# Fitting a nanobody into the active site of ACLF

A catalytic glutamate, flanked by zinc-binding histidines, sits at the heart of our site in the peptidase M12B domain of the snake venom metalloproteinase ACLF.

Here is the target: RYVELVIVADHRMNTKYNGDSDKIRQWVHQIVNTINEIYRPLNIRFALVGLEIWSNQDLITVTSVSHDTLASFGNWRETDLLRRQRHDNAQLLTAIDFDGDTVGLAYVGGMCQLKHSTGVIQDHSAINLLVALTMAHELGHNLGMNHDGNQCHCGANSCVMPSVLSDQPSKLFSDCSKKDYQTFLPVNNPQCILNKP

And here is our starting nanobody: EVQLVESGGGLVQPGGSLTLSCAASGFTLSNYEVAWYRQAPGKKRELVAGVRSNGILIYMDSVKGRFTISRDNAKNSVYLQMNSLRAEDTAVYYCAANYEGGLSWDYWGQGTLVTVSS

Predicted starting complex, target first:
């Protein structure tokens, strides 16, 4: 399975990195490399086919209410980005601080859909692994994975799909996540990820 | 104002029962995953039970068969029925909600105390 991924860094990300697009690019490449390591056991490869940086201004309204931001990003992806660049999934990386403890949001089972093949990720840590795990988590939701329950095991204290990001994270999907993904494939039939890049 | 408000805590004897309520105001709970957490003195907050917007239920092993979580979207509320209570269930119980597909919780309540003792 292959996912052609676009990452969008919002204006707050540009400001956070002092307009240094090379630093943002390096940060994002490290995130994608980690995501590919996490997803290798599932035989899913992510190809970063675009990085869009909103250096002057945001092209959507980015707010601290994560589901409003996700809806706006999904609408923009459908009406703008998808019309000018072929891709399977888009993720917004933002330096906004979402309300409460929330660090990410994505549509469950949305992979390959026009609006819903999207997620929003807060750049919430100076530790790249934590941001990469957040994006891997939201991509997991797009691929039909639900949050782990207590019966879910990956051989570590924490897996990729817990409800709350762990202080002791791992790069391992639980048996529950693997089952959810295997169920998602025939039920949702995500045609866009069946092609080779 | 967006709020989650827990109620129904109290003192109960071992083997007894309580029903906790979590009511949302200022937003509609139907698109949210809701979970009950608990925290005993000196311990980490732990997941007790959860319900997704599509009705899927989650329980920690130690409460499975004793606790039941339920959702009533018409009342904009989630309930935790606690039966066969034990001393180790003594804790402050919190409800939390996040929009379906979120990582970590958008909203937390202030908590309601459950004490199980003779």
């Amino acid at each position: 399975r292959y996912v052609e991924l676009v990452i969008v860094a919002d204006h707050r990300m540009n400001t956070k990195y002092n307009g240094d697009s090379d630093k943002i690019r390096q940060w994002v490449h490290q995130i994608v490399n980690t995501i590919n390591e996490i997803y290798r056991p599932l035989n899913i490869r992510f190809a970063l086919v675009g990085l869009e940086i909103w250096s002057n201004q945001d092209l959507i309204t980015v707010t601290s209410v994560s589901h409003d931001t996700l809806a706006s990003f999904g609408n923009w992806r459908e009406t703008d980005l998808l019309r000018r660049q072929r891709h399977d999934n888009a993720q917004l990386l933002t330096a906004i601080d979402f309300d409460g403890d929330t660090v990410g949001l994505a549509y469950v089972g949305g992979m390959c859909q026009l609006k819903h093949s999207t997620g929003v990720i807060q750049d919430h840590s100076a530790i790249n692994l934590l941001v990469a795990l957040t994006m891997a988590h939201e991509l997991g939701h797009n691929l039909g994975m639900n949050h782990d329950g207590n019966q879910c095991h990956c051989g570590a204290n924490s897996c990729v799909m817990p409800s709350v990001l762990s202080d002791q994270p791992s790069k391992l999907f639980s048996d529950c996540s693997k089952k959810d993904y295997q169920t998602f494939l025939p039920v949702n039939n995500p045609q866009c990820i069946l092609n080779k890049p | 104002e967006v709020q989650l408000v827990e109620s129904g805590g109290g003192l109960v004897q071992p083997g007894g029962s309580l029903t906790l309520s979590c009511a949302a105001s200022g937003f509609t709970l139907s698109n949210y995953e809701v979970a009950w957490y608990r925290q005993a003195p000196g311990k980490k907050r732990e997941l007790v039970a959860g319900v997704r917007s599509n009705g899927i239920l989650i329980y920690m092993d130690s409460v499975k068969g004793r606790f039941t979580i339920s959702r009533d979207n018409a009342k904009n509320s989630v309930y935790l029925q606690m039966n066969s209570l034990r001393a180790e269930d003594t804790a402050v119980y919190y409800c939390a909600a996040n929009y379906e597909g979120g990582l970590s919780w958008d909203y937390w309540g202030q908590g309601t105390l459950v004490t199980v003792s003779s």

Every structure and binding effect we discuss is computed, not measured. Numbering runs sequentially along each chain, without an antibody scheme.

The glutamate is Glu138, and the histidines are His137, His141 and His147. The nanobody lays its CDR3 loop along their cleft, pairing its backbone with the target strand from Val103 to Ala106. Binder Leu103 nestles among target Val103, Thr134, His137, Val164 and Leu165, while binder Trp105 rests against target Val164. Each variant is built from, and compared with, the best design so far, which we call the parent.

## Variant 1

Incorporating Arg52→Tyr/Gly102→Ser is predicted to reduce affinity. In the parent, Arg52 in CDR2 and the backbone of Gly102 in CDR3 both hydrogen-bond to target His147. The variant cannot be placed reliably, so we cannot say which change is responsible. We keep the parent.

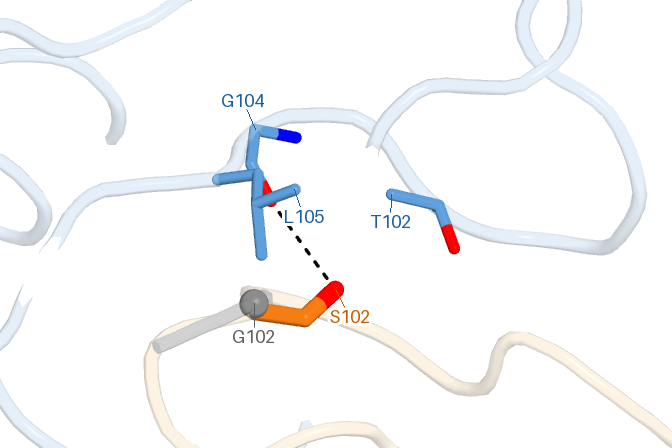
Gly102→Ser is shown near target Thr102, Gly104 and Leu105, with the old residue gray, the new one orange and the target blue. Dashes in these pictures mark polar contacts in a single prediction; some don't hold up in repeat predictions, and the text doesn't count them.

## Variant 2

Checked in silico, Tyr32→Phe/Arg52→Phe/Leu103→Phe looks like a downgrade. The changes strip the hydroxyl from Tyr32 in CDR1, which hydrogen-bonds to target His67, remove the arginine beside target His147, and enlarge the leucine in the pocket. Any of these might matter, but no trustworthy pose emerges to tell us.

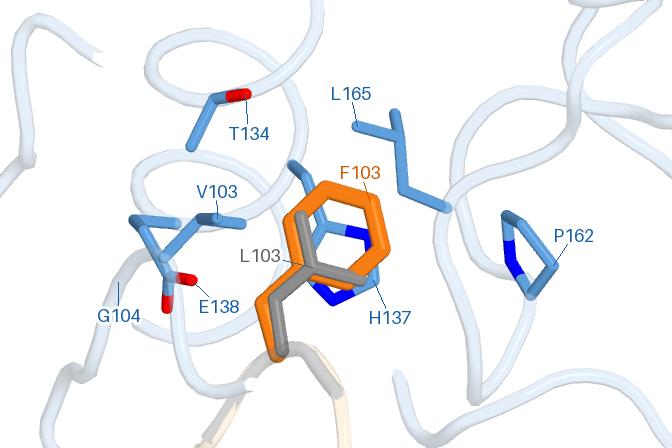
Leu103→Phe is shown among target Val103, Thr134, His137 and Leu165.

## Variant 3

In the mutant Ile56→Glu/Gly102→Ser/Ser104→Gly, predicted binding is greatly enhanced. Binder position 56, in CDR2, has no lasting contact before or after, and position 102 keeps its backbone bond to target His147. Position 104 stops leaning on target Asp101 but still pairs with the backbone of target Ser163. Glycine may let the loop settle more comfortably, though the contacts do not explain the gain. This becomes the parent.

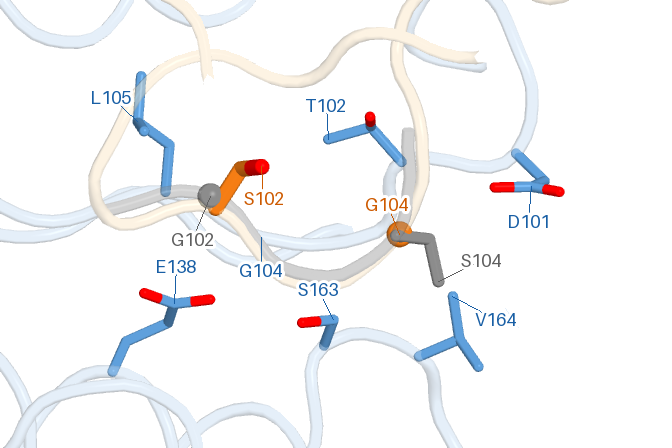
Gly102→Ser/Ser104→Gly appears with target Asp101, Glu138, Ser163 and Val164.

## Variant 4

Incorporating Glu100→Asp/Gly101→Lys is expected to reduce affinity sharply. In CDR3, position 100 only grazes the target either way. The lysine reaches target Val108, His141, Asn146 and His147, but glycine's backbone pairing with target Ala106 disappears, as do the bonds from binder Glu33 and Ser102 to His147. The new contacts may come at the price of a displaced loop.

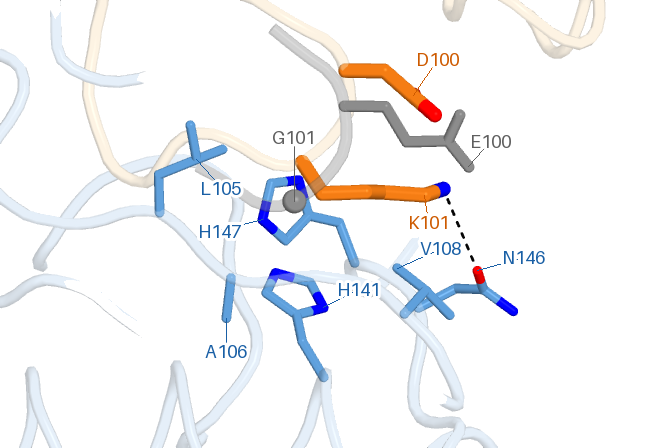
Glu100→Asp/Gly101→Lys appears with target Ala106, Val108, His141 and Asn146.

## Variant 5

Checked in silico, Leu103→Asn looks like a major downgrade. The backbone still pairs with target Val103 and Gly104, but the side chain loses target Thr134, Val164 and Leu165, and the backbone bond to Glu138 goes too. Asparagine is close to leucine in size, so this single change suggests that the pocket prefers a nonpolar occupant.

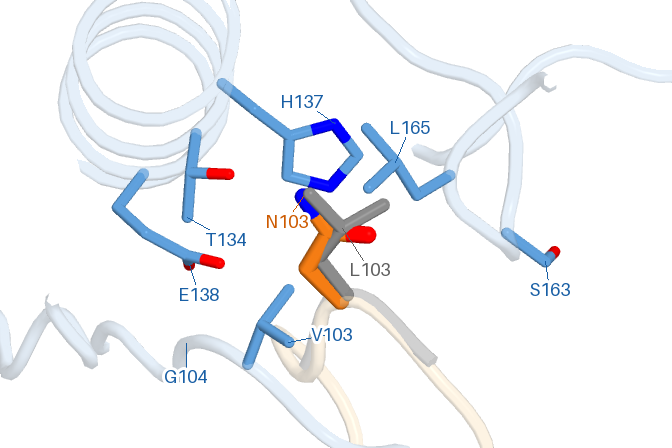
Leu103→Asn is shown among target Val103, Thr134, His137 and Glu138.

## Variant 6

In the mutant Tyr32→Asp/Gly104→Arg, modelled binding is greatly diminished. The parent's Tyr32 merely brushes target His67, while its Gly104 lies backbone to backbone with target Ser163. Arginine might crowd that spot, but with two changes and no dependable pose, that remains a guess.

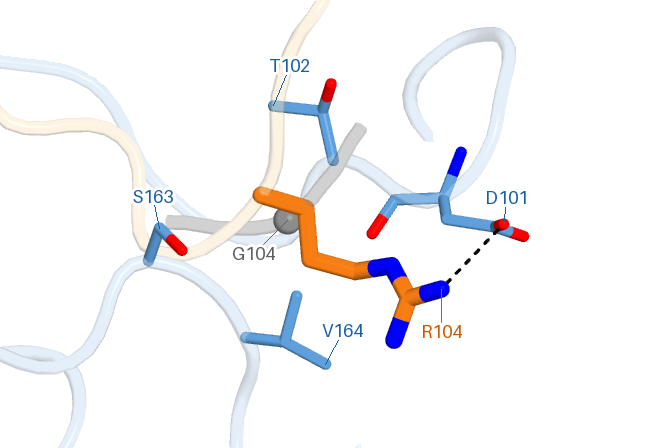
Gly104→Arg appears beside target Asp101, Thr102, Ser163 and Val164.

## Variant 7

Incorporating Ser53→Gly/Tyr99→His is predicted to boost affinity. Position 53, in CDR2, holds no steady contact in either form. In CDR3, Tyr99 rests on target His67 and Leu105, whereas histidine here only skims Leu105. Binder Trp105 also gains contact with target Ser163. These shifts offer no clear explanation, and we carry both changes forward.

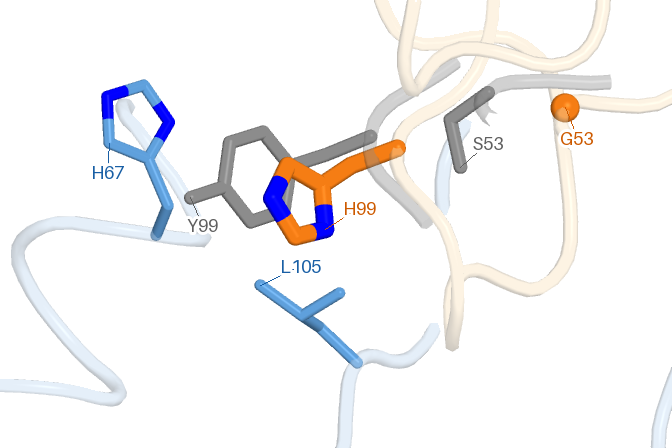
Ser53→Gly/Tyr99→His is shown with target His67 and Leu105.

## Variant 8

Checked in silico, Trp105→Asp looks like a severe downgrade. Backbone pairing with target Asp101 survives, but the ring's packing against target Ser163 and Val164 is gone, and binder Glu33 and Arg52 lose contacts too. A short carboxylate probably cannot cover that surface, and Asp101 may repel it.

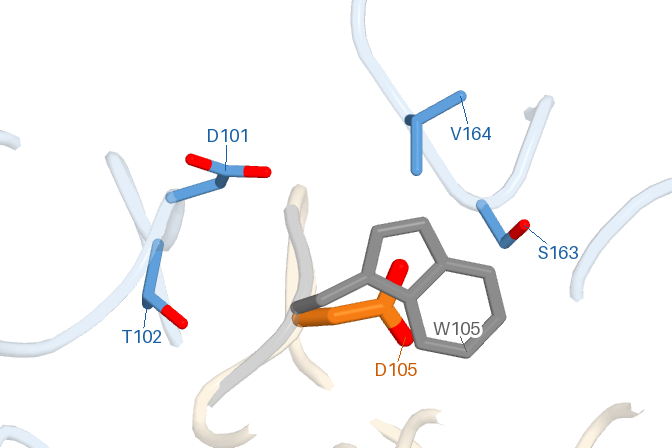
Trp105→Asp appears beside target Asp101, Thr102, Ser163 and Val164.

## Variant 9

In the mutant Tyr59→Ala/Asn98→Asp/Gly104→Lys, computed binding falls steeply. In the parent, the backbone of CDR2 Tyr59 bonds to target Asn150, Asn98 lightly touches target His147 and Ser163, and Gly104 pairs with that serine. The variant's placement is uncertain. A long side chain at 104 is again a suspect, but again it has company.

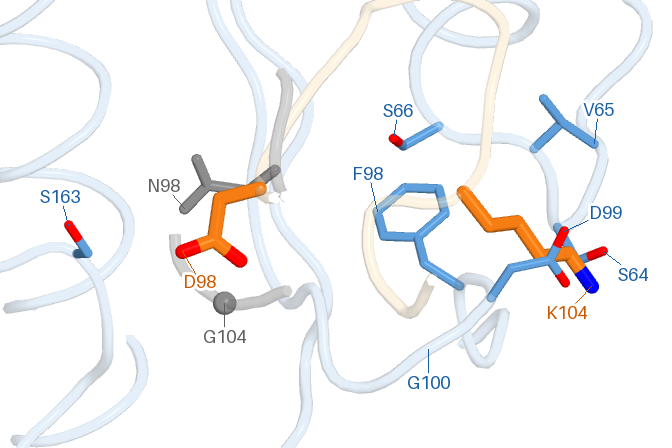
Asn98→Asp/Gly104→Lys, with the variant laid onto the parent's pose, appears near target Ser66, Phe98, Asp99 and Ser163.

## Variant 10

Incorporating Glu100→Leu/Leu103→Asn is expected to reduce affinity. Binder position 100 still makes only glancing contact. This time the asparagine keeps the backbone bond to target Glu138 and hydrogen-bonds to the backbone of target Leu165, yet leucine's packing against Thr134, Val164 and Leu165 is again missing. Polar bonds seem an incomplete substitute for filling the pocket.

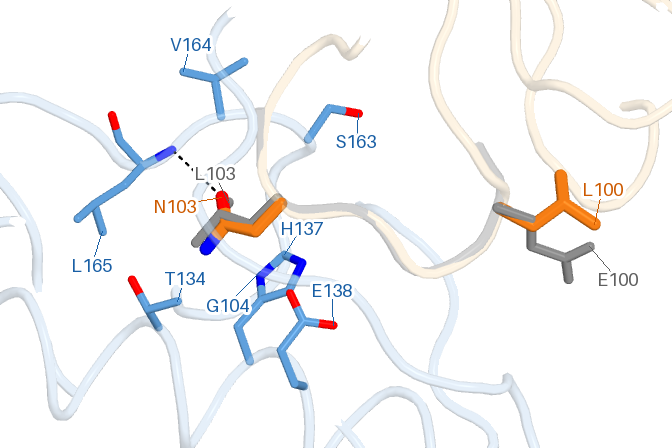
Glu100→Leu/Leu103→Asn is shown with target Thr134, His137, Glu138 and Leu165.

## Variant 11

Checked in silico, Glu56→Ile/Leu103→Gly/Trp105→Glu looks like a large downgrade. The parent's Glu56 only grazes target Gln151, but Leu103 and Trp105 supply much of the loop's nonpolar contact. Removing both plausibly explains why no convincing pose appears.

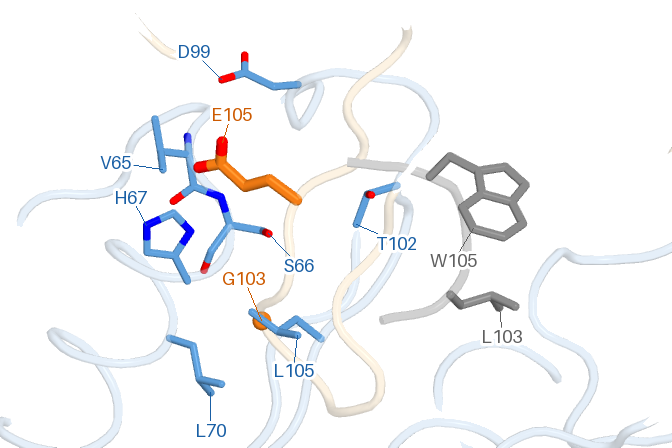
Leu103→Gly/Trp105→Glu, with the variant laid onto the parent's pose, appears near target His67, Leu70, Thr102 and Leu105.

## Variant 12

In the mutant Asn98→Gln, predicted binding is enhanced. Where asparagine scarcely reaches target Ser163, glutamine hydrogen-bonds to its side chain and backbone. The extra methylene apparently brings the amide within range. Nearby, binder Arg52 moves from target His147 to Ser163, while binder Glu33 releases that serine. This is our new parent.

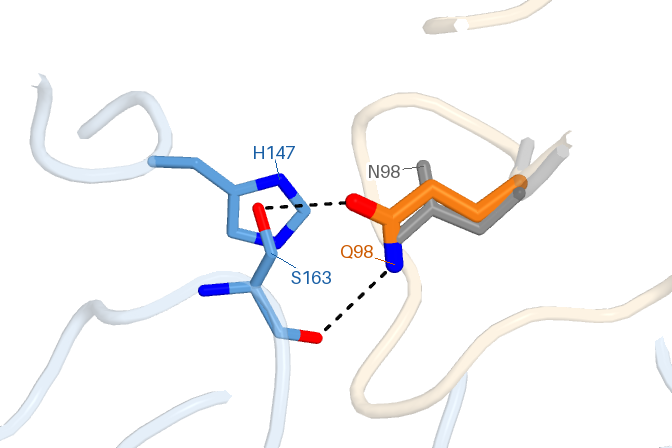
Asn98→Gln is shown beside target His147 and Ser163.

## Variant 13

Incorporating Glu56→Leu/Gly101→Ser is predicted to reduce affinity greatly. In this parent, Glu56 hydrogen-bonds to target Gln151, which leucine's side chain cannot do. The serine bonds to target Ala106 and His141 but gives up glycine's backbone-to-backbone pairing, and binder Ser102 and Leu103 lose their bonds to target His137 and Glu138. Even a small side chain may shift the loop, although either change could contribute.

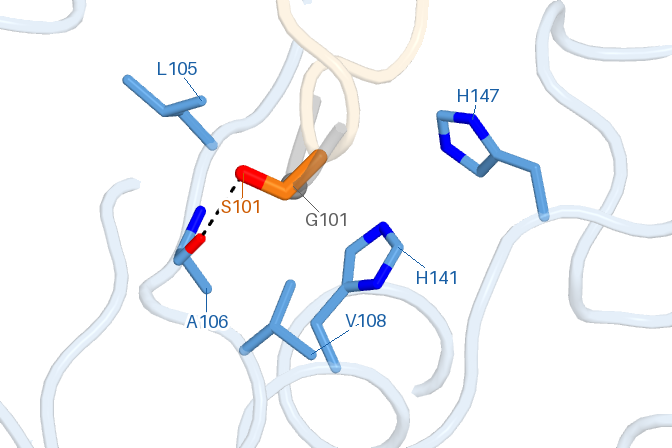
Gly101→Ser appears with target Ala106, Val108, His141 and His147.

## Variant 14

Checked in silico, Tyr32→Gln/Gly101→Arg/Trp105→Gln looks like a heavy downgrade. We have no reliable pose to inspect. The parent's Tyr32 hardly meets target His67, so the likelier causes are replacing the glycine paired with target Ala106 and the ring covering target Val164.

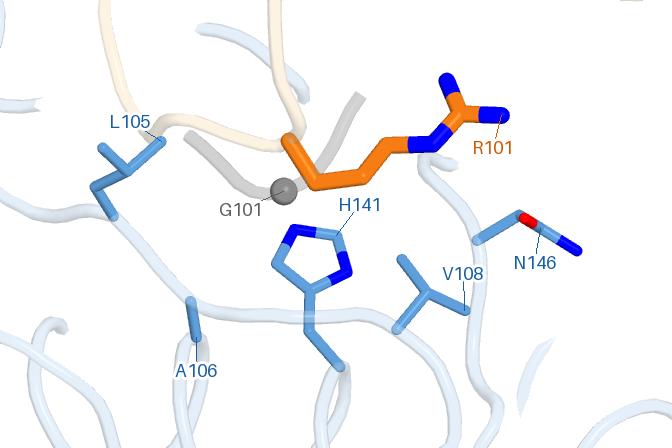
Gly101→Arg is shown near target Ala106, Val108, His141 and Asn146.

## Variant 15

In the mutant Gly101→Leu, modelled binding is strongly diminished. Leucine settles against target Val108, but the backbone pairing with Ala106 is lost, along with contacts from binder Glu33, Tyr59 and His99. Here position 101 is isolated, and it echoes the lysine, serine and arginine variants. We infer that close approach to the strand leaves little room for a side chain.

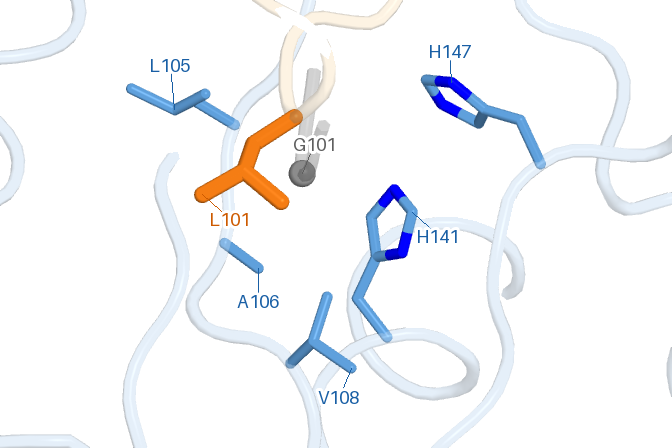
Gly101→Leu appears beside target Leu105, Ala106, Val108 and His141.

## Variant 16

Incorporating Gln98→His/Leu103→Val/Gly104→Tyr is expected to cut affinity sharply. These changes replace the amide bonded to target Ser163, shorten the pocket residue, and add bulk where the binder's backbone meets that serine. The pose is unresolved, so we cannot apportion the loss.

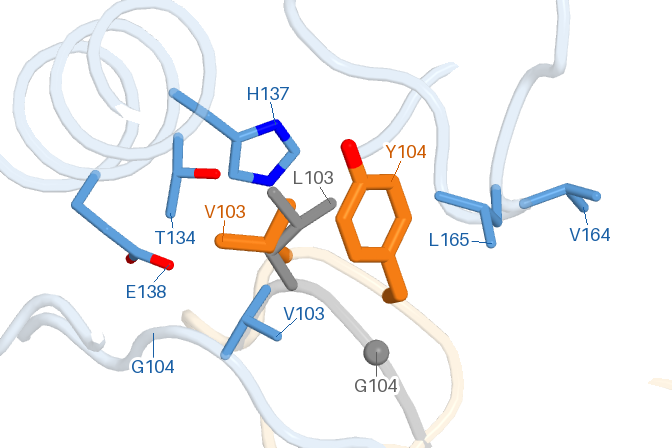
Leu103→Val/Gly104→Tyr is shown among target Thr134, His137, Val164 and Leu165.

## Variant 17

Checked in silico, Leu103→Lys/Trp105→Lys looks like a steep downgrade. Both parent residues lie against nonpolar surface, including target Val164. Burying charges there would probably be costly, though no credible pose shows where the lysines go.

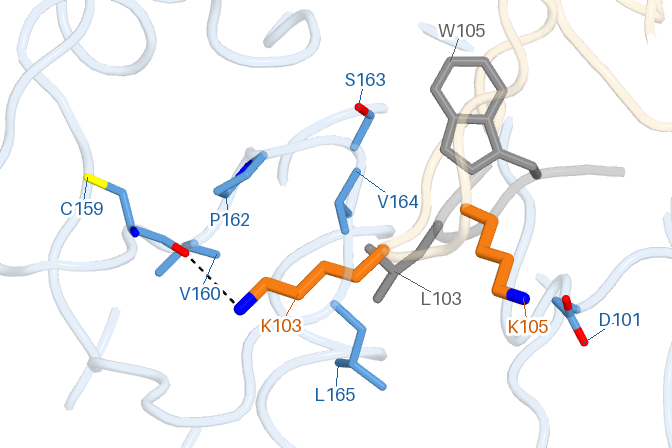
Leu103→Lys/Trp105→Lys appears with target Asp101, Ser163, Val164 and Leu165.

## Variant 18

In the mutant Ser102→Gly, predicted binding is roughly preserved. Either residue bonds to target His137 and His147 through its backbone, although binder Leu103 loses its bond to target Glu138. The hydroxyl seems dispensable, which suggests that the other changes drive variants 1 and 3. The parent stays.

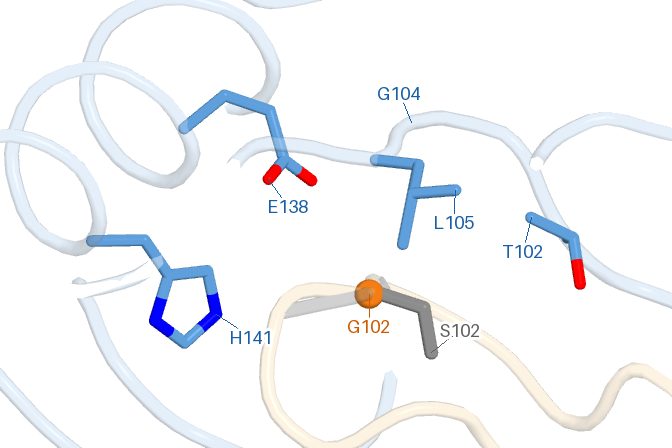
Ser102→Gly is shown near target Thr102, Leu105, Glu138 and His141.

## What this target wants

The best design is variant 12, which carries Ser53→Gly/Ile56→Glu/Asn98→Gln/Tyr99→His/Gly102→Ser/Ser104→Gly. It has a confidently modelled interface and is predicted to bind far better than the start.

Its sequence is: EVQLVESGGGLVQPGGSLTLSCAASGFTLSNYEVAWYRQAPGKKRELVAGVRGNGELIYMDSVKGRFTISRDNAKNSVYLQMNSLRAEDTAVYYCAAQHEGSLGWDYWGQGTLVTVSS

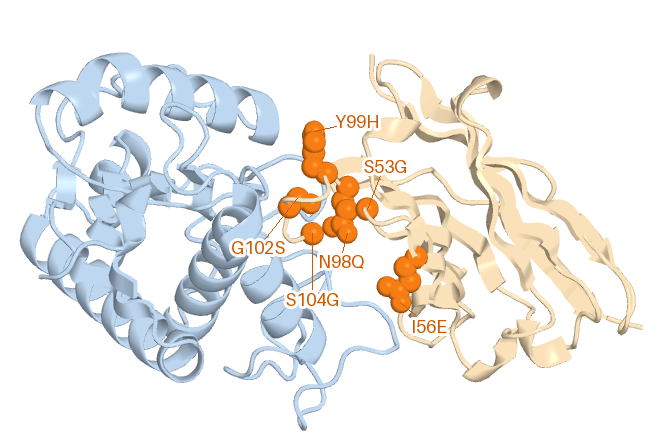
The whole complex shows the target in pale blue and the binder in pale orange, with changed side chains as orange spheres.

The predictions favor a CDR3 whose backbone hydrogen-bonds along the cleft from binder position 101 through 106. Within it, they favor glycine at 101 against target Ala106, leucine at 103 in the nonpolar pocket, and tryptophan at 105 over target Val164. Binder position 102 accepts glycine or serine, and 104 seems best kept small, though it is never changed alone.

Around that core, they favor glutamine at binder position 98, reaching target Ser163. Binder Gly53, Glu56 and His99 belong to improved combinations, without individual proof. What they disfavor is a side chain at 101, polar or charged replacements at 103 and 105, and probably bulk at 104. In these models, new contacts do not repay the loss of the loop's backbone pairing or its nonpolar anchors.